A phenylalanine on a strand is the centrepiece of this site: both long loops of the binder, a nanobody, meet on it. The target is UPF0102 protein DCS67_01635, from Eubacteriales Family XII. Incertae Sedis.

Target sequence: MGVNKRTVGLFYEKEAVQHLECLGYRLITQNYWTDSGEIDLVLIKDQTLYFVEVKYRSSDAFGSPRQAITYKKKINMKKSAMHYLKANHGDYQSFSISFMGITREANRLKFDFIENIFD

Starting nanobody: QVQLQESGGGLVQAGGSLKLSCTASGLTSKNASLGWFRQIARKKREFVASIQLLIGYTNYLDSVKGRFIISRDDAKNTLYLQMNSLKPEDTAVYYCAAVQSNLLPVSAEKFKYWGQGTQVTVSS

Residues are numbered sequentially along each chain, so the nanobody numbers follow no antibody scheme. The structures and the outcomes alike are computed, not measured: each variant is modelled on the target and judged by its predicted interface.

The phenylalanine is target F95. In the starting design, binder residues Q52, L54 and I55 (CDR2) and N102 and L104 (CDR3) all pack against it. L54 also reaches target K78 and F118, I55 reaches K78 and M82, and Y57 lies over the helix residues M82, L85 and K86. In CDR3, the backbones of N102 and L104 hydrogen-bond with the backbones of target F95 and Q93, and the N102 side chain adds a bond to the F95 backbone. This design is the first baseline. Each variant is compared with the baseline of its moment and replaces it only if predicted to be better.

## T58→I

T58, in CDR2, makes only slight contact with target M82. The mutation to isoleucine leaves predicted binding essentially unchanged, and the baseline stays. I58 has no lasting contact with the target. The added hydrophobic surface probably finds nothing to pack against, so it neither pays nor costs.

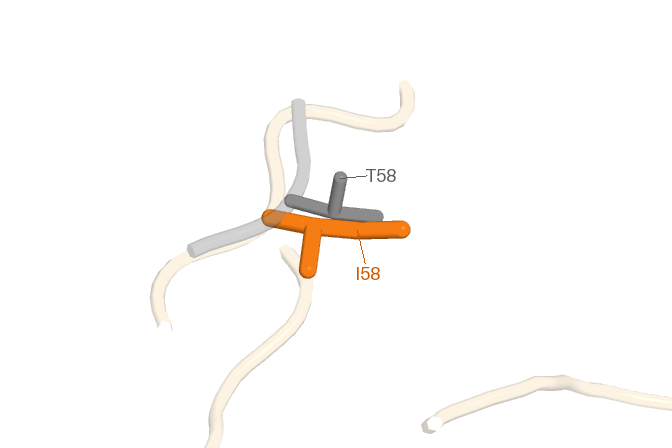
Close-up of T58→I, with the old side chain gray, the new one orange and target residues blue; no target residue is close enough to be drawn. Dashes in these pictures mark polar contacts in a single prediction; the text counts only contacts that most of the models share.

## N102→Y, L103→G and L104→N

These three neighbours form the heart of CDR3. N102 packs on target F95 and bonds to its backbone, L103 lightly brushes Q93 and S94, and L104 packs on L85, Y92 and F95 while pairing with the Q93 backbone. With all three changed, the variant is expected to be a far weaker binder, and the baseline is kept. The model gives no reliable placement, so new contacts cannot be read. Loss of the hydrophobic L104 side chain may contribute, but the mutations came together and their shares cannot be separated.

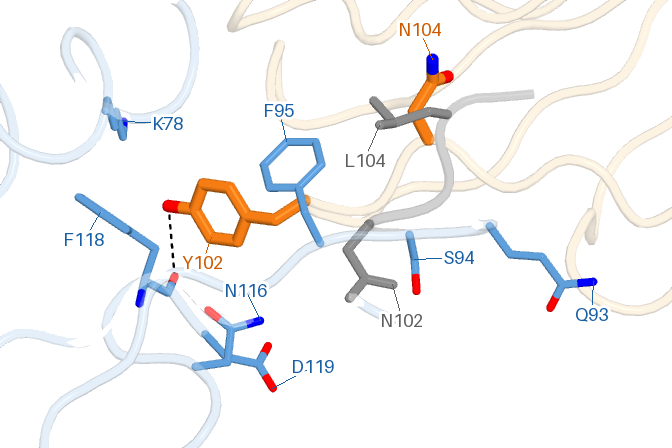
Close-up of N102→Y and L104→N, with target residues K78, Q93, S94, F95, N116, F118 and D119.

## I55→P

I55, in CDR2, packs on target K78, M82 and F95. Replacing it with proline is expected to hurt badly, and the baseline stands. The binder no longer settles into a trustworthy position. A likely reason is that proline's smaller, rigid side chain fills this hydrophobic spot less well than isoleucine.

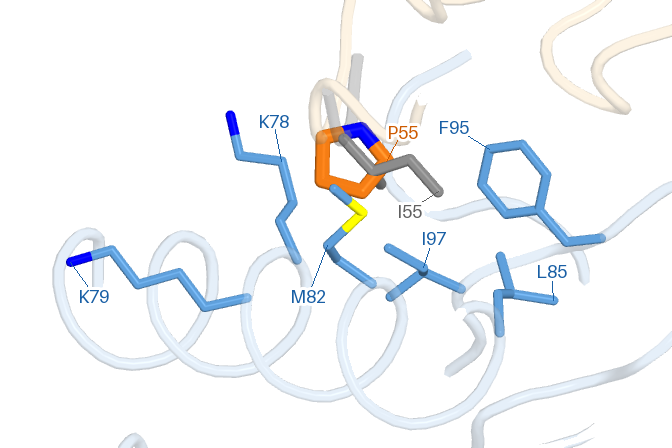
Close-up of I55→P, the variant laid onto the earlier design's pose, with target residues K78, K79, M82, L85, F95 and I97.

## N31→W

N31, in CDR1, sits at the edge of the site, only grazing target F95, N116 and D119. With tryptophan here the modelled interface deteriorates, and the baseline is unchanged. Yet W31 gains contacts: it packs on N116 and hydrogen-bonds to D119. The contacts alone therefore do not explain the loss; one possibility is that so large a side chain is poorly accommodated at this polar edge.

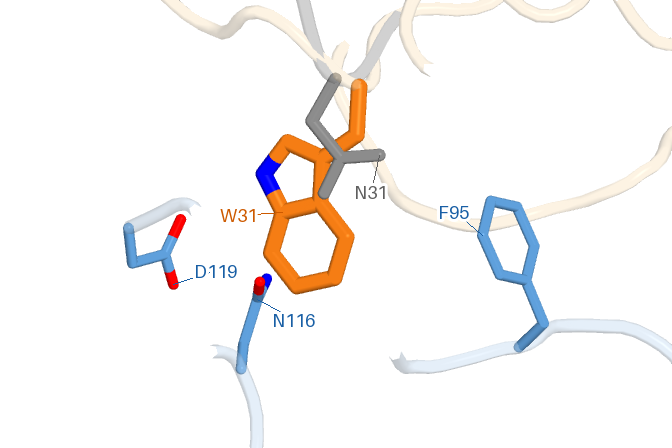
Close-up of N31→W, with target residues F95, N116 and D119.

## K30→S, S33→N and P105→S

None of these residues, two in CDR1 and one in CDR3, has a steady contact with the target. Together the mutations give a predicted gain in binding, and this variant becomes the baseline. S30 and N33 still touch nothing lasting, while the backbone of S105 now hydrogen-bonds with the backbone of target Q93, and neighbouring L104 also packs on S94. Proline lacks the backbone N–H that serine has, which may be why the new bond appears only now. The contacts point to position 105, but no variant tests it alone.

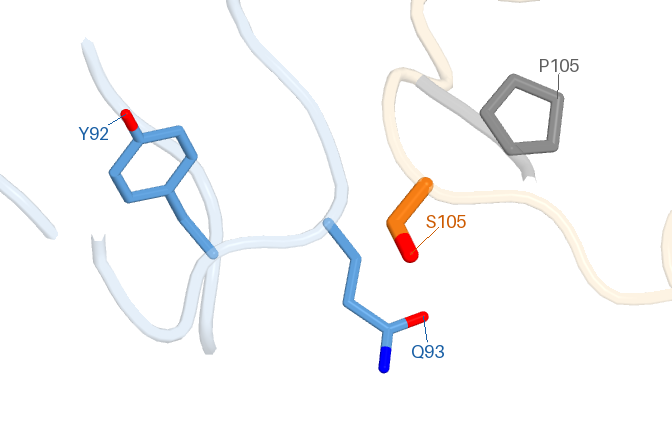
Close-up of P105→S, with target residues Y92 and Q93.

## V106→T

V106 follows S105 in CDR3 and has no steady contact with the target. The mutation to threonine is predicted to make no real difference, so the baseline remains. T106 makes no lasting contact either, which fits a swap between side chains of similar size away from the interface.

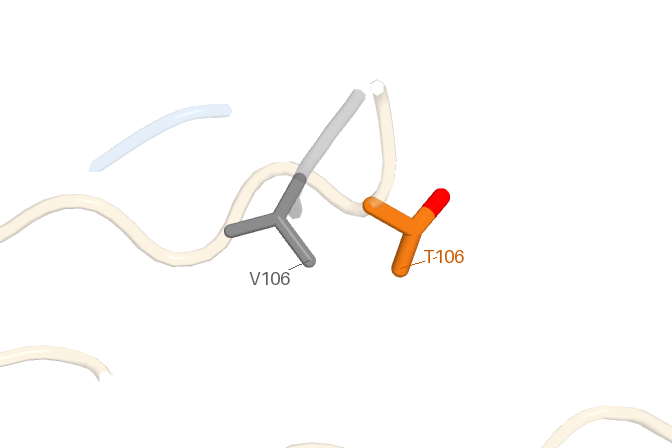
Close-up of V106→T; no target residue is close enough to be drawn.

## S29→G

S29 lies in CDR1 without a steady partner on the target. Trimming it to glycine leaves the modelled interface about as good as before, and the baseline holds. G29 also makes no lasting contact, so the small side chain that is lost was probably doing little for binding.

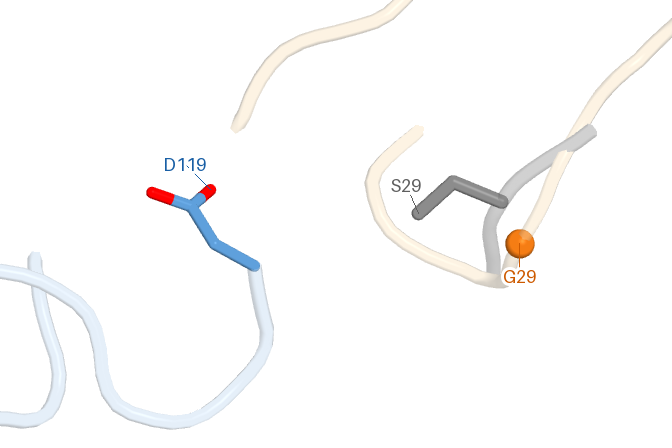
Close-up of S29→G, with target residue D119.

## S29→R

The same CDR1 position, still a serine in the baseline, now receives a long, positively charged side chain. Predicted binding is again level with the baseline, which is retained. R29 finds no steady contact, so its charge apparently has no close partner to reward it.

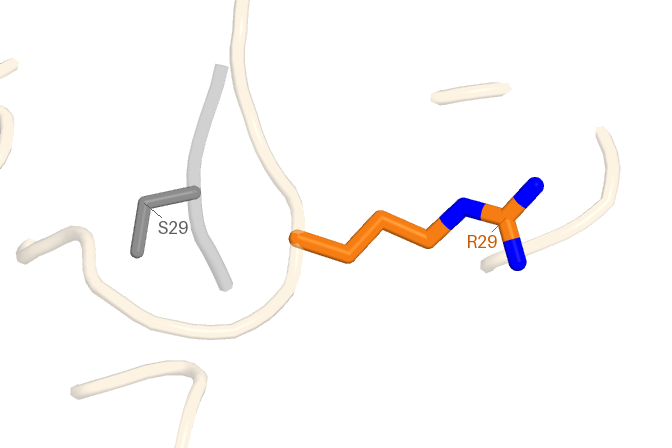
Close-up of S29→R, the old binder laid onto the new pose; no target residue is close enough to be drawn.

## G56→H

G56, in CDR2, sits between two important contact residues but itself only skims target M82. Histidine in its place is expected neither to help nor to hurt noticeably, and the baseline carries on. H56 touches M82 just as lightly, so the larger ring seems to add no useful packing.

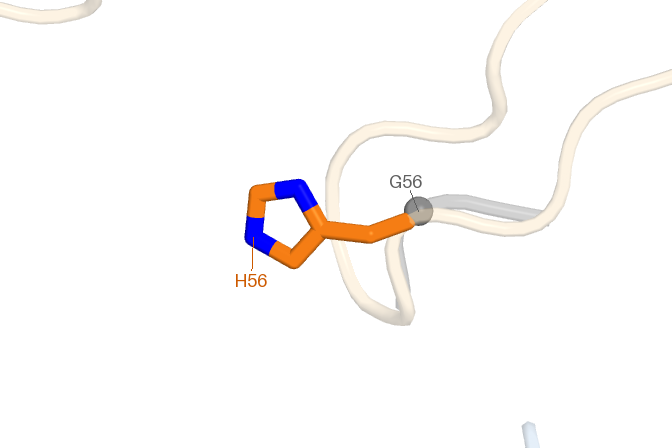
Close-up of G56→H; no target residue is close enough to be drawn.

## Y57→D

Y57, in CDR2, packs its aromatic ring on target M82 and L85. Changing it to aspartate brings a large predicted loss, and the baseline is untouched. No dependable pose remains from which to read contacts. The likely problem is that a small, charged side chain cannot replace an aromatic one against hydrophobic residues; having the positive K86 nearby does not rescue it.

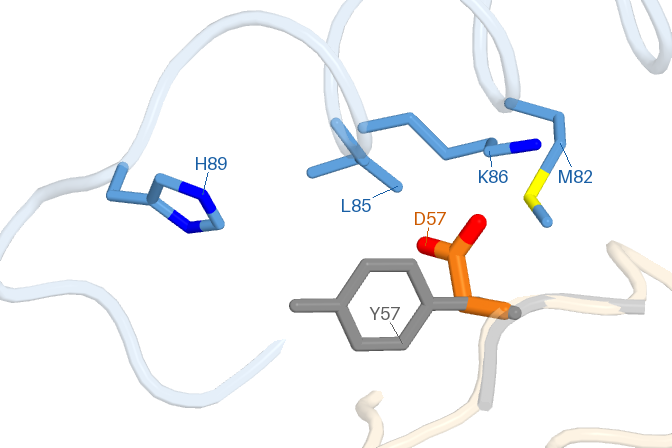
Close-up of Y57→D, the variant laid onto the earlier design's pose, with target residues M82, L85, K86 and H89.

## L103→T

L103, in CDR3, comes only lightly against target Q93 and S94. With threonine instead, the variant is expected to be a stronger binder, and it becomes the new baseline. The T103 side chain hydrogen-bonds to the backbone of Q93. A polar side chain probably suits this spot better than a hydrophobic one that had little to pack on.

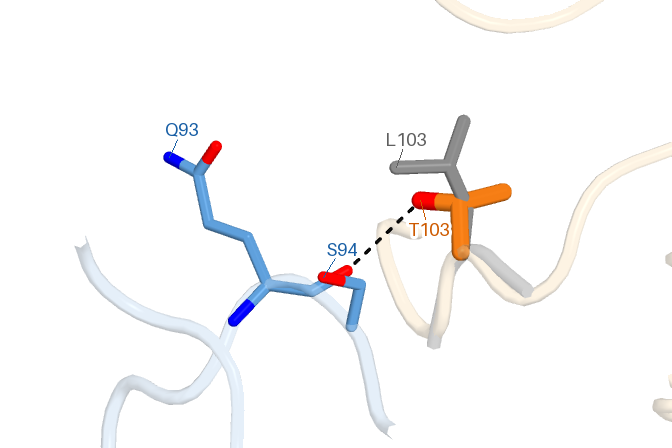
Close-up of L103→T, with target residues Q93 and S94.

## Q52→N

Q52, in CDR2, packs on target F95. Shortening it to asparagine, which keeps the amide, is expected to help, and the variant is carried forward as the baseline. N52 still packs on F95, and the changes lie elsewhere. Binder N31 now hydrogen-bonds to N116 and to the F118 backbone, and L104 also packs on Q93, while the N102 side chain loses its bond to the F95 backbone. The smaller residue may let the loops settle slightly differently, with more gained than lost.

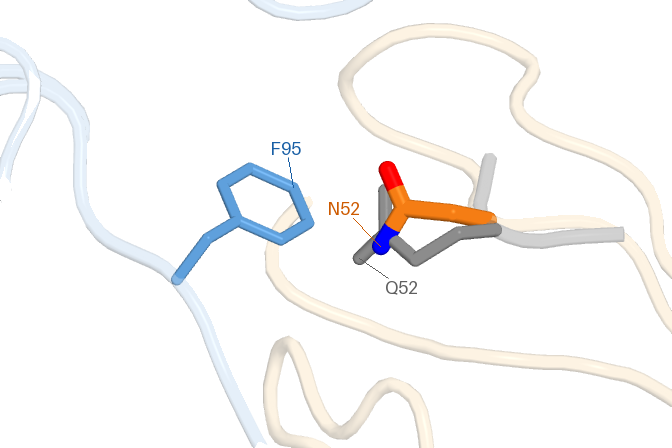
Close-up of Q52→N, with target residue F95.

## L104→D

L104, in CDR3, packs on target L85, Y92, Q93, S94 and F95, and its backbone pairs with that of Q93. The mutation to aspartate makes predicted binding much weaker, so the baseline stays. The model offers no credible pose. Placing a negative charge where a hydrophobic side chain was buried against L85, Y92 and F95 is the probable cause.

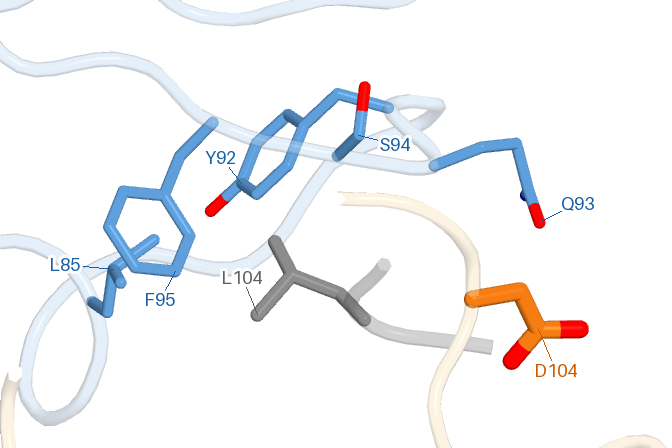
Close-up of L104→D, the variant laid onto the earlier design's pose, with target residues L85, Y92, Q93, S94 and F95.

## N102→I

N102, in CDR3, packs on target F95 and shares a backbone hydrogen bond with it. Isoleucine is expected to hurt severely here, and the baseline is kept. Surprisingly, I102 retains both contacts; the only recorded loss is N31's bond to the F118 backbone. That seems too little to account for so large a drop. Swapping a polar side chain for a hydrophobic one may matter in ways the contacts do not show.

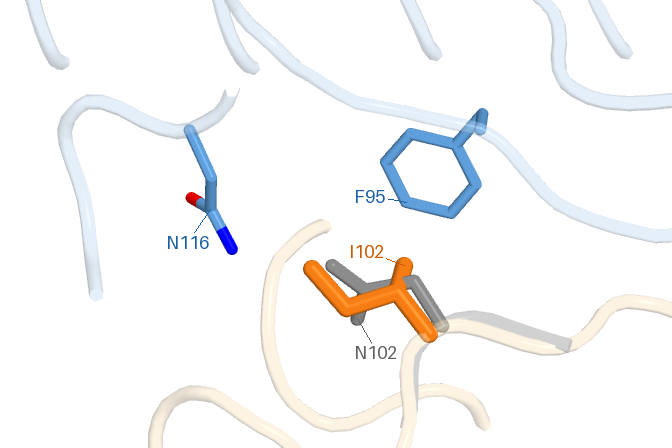
Close-up of N102→I, with target residues F95 and N116.

## N31→Y

In the present baseline N31, in CDR1, hydrogen-bonds to target N116 and to the F118 backbone. Tyrosine makes the variant a weaker binder by prediction, and the baseline remains. Y31 keeps the bond to N116 and packs on N116 and F118, but the bond to the F118 backbone is gone. The added aromatic packing apparently does not repay the bulk and the lost bond.

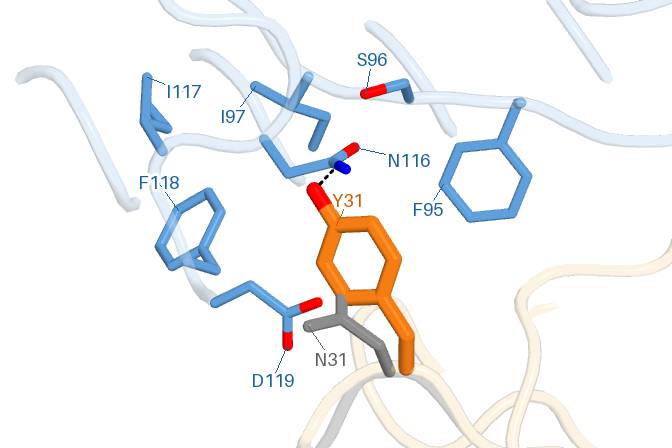
Close-up of N31→Y, with target residues F95, S96, I97, N116, I117, F118 and D119.

## N31→W, L54→V and S105→A

N31 holds its two hydrogen bonds, L54 packs on target K78, F95 and F118, and S105 now only lightly meets Q93. Changing all three makes the modelled interface deteriorate sharply, and the baseline survives. No convincing pose is left to inspect. Valine is smaller than leucine and may fill the space by F95 less well, but the variant cannot say which mutation does the damage.

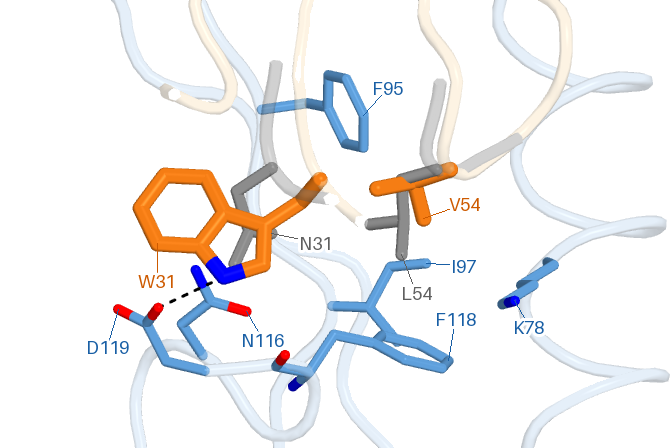
Close-up of N31→W and L54→V, with target residues K78, F95, I97, N116, F118 and D119.

## L54→A, G56→S and T103→P

L54 packs on target K78, F95 and F118, G56 skims M82, and the T103 side chain bonds to the Q93 backbone. This combination is predicted to bind far more weakly, leaving the baseline in place. A54 reaches only F118, S56 still skims M82, and P103 packs on S94 without the bond to Q93. N31 trades its earlier bonds for one to the F95 backbone and packs on F95 and F118, while N102 loses its backbone bond with F95. Lost hydrophobic bulk and a lost polar contact both fit the result, but neither can be singled out.

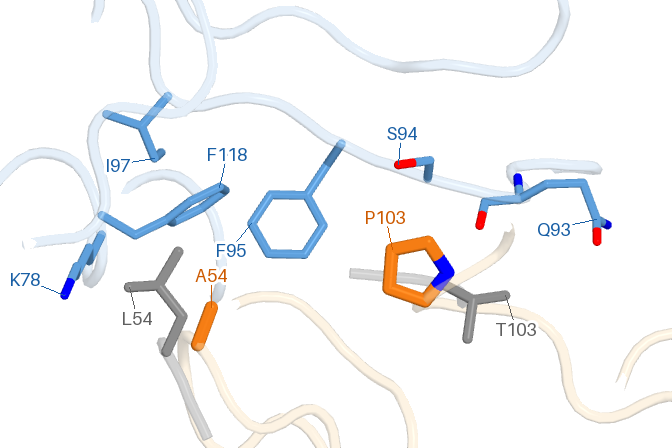
Close-up of L54→A and T103→P, with target residues K78, Q93, S94, F95, I97 and F118.

## N31→E

N31 once more starts with its bonds to target N116 and the F118 backbone. Glutamate is expected to give a weaker binder, and the baseline is not replaced. E31 keeps the bond to N116 but loses the one to F118, and L54 no longer packs on F95. E31 also lies near D119, and repulsion between the two negative charges is a likely reason.

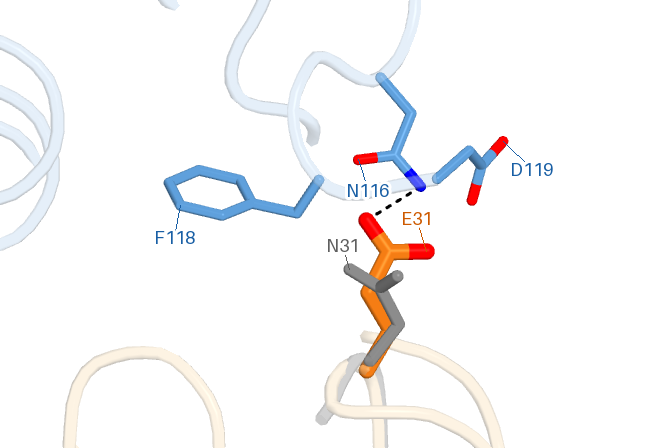
Close-up of N31→E, with target residues N116, F118 and D119.

## The best design

The best design overall is the baseline set by Q52→N, which also carries K30→S, S33→N, P105→S and L103→T. It is predicted to bind far better than the starting nanobody, with a confidently modelled interface.

Best design: QVQLQESGGGLVQAGGSLKLSCTASGLTSSNANLGWFRQIARKKREFVASINLLIGYTNYLDSVKGRFIISRDDAKNTLYLQMNSLKPEDTAVYYCAAVQSNTLSVSAEKFKYWGQGTQVTVSS

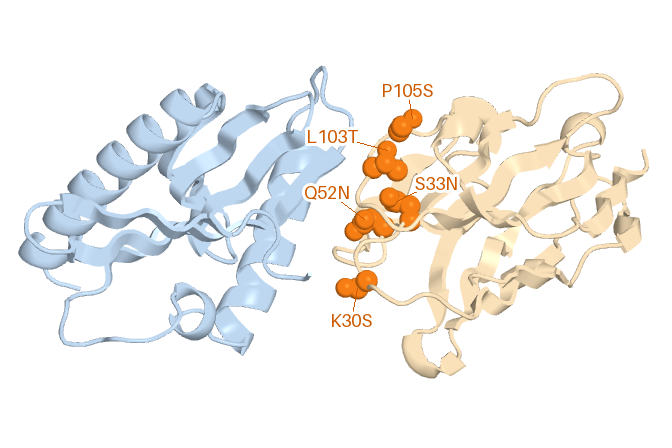
The whole final complex, target pale blue and binder pale orange, with the side chains that differ from the start as orange spheres.

## What this target wants from a binder

The predictions favor a hydrophobic grip on F95 and the nearby helix, framed by polar contacts along the strand. In CDR2, position 55 wants isoleucine rather than proline, and position 57 wants an aromatic ring rather than an acid. Leucine at 54 spans K78, F95 and F118; smaller replacements appear only in losing combinations, so its importance is likely but not isolated. At 52, a short amide is favored over a longer one.

In CDR3, position 104 needs a hydrophobic side chain and does not tolerate aspartate. Position 102 favors asparagine over isoleucine, though the contacts do not explain why. Threonine at 103 is preferred to leucine, probably for its bond to the Q93 backbone. Serine at 105 came in with a winning group, so its own value stays open.

In CDR1, position 31 favors the small, neutral asparagine: tryptophan, tyrosine and glutamate all do worse, even when they gain or keep contacts. Negative charge is best avoided near D119. The single changes tried at 29, 56, 58 and 106, where the binder touches the target lightly or not at all, make little predicted difference, so effort is better spent on the residues around F95.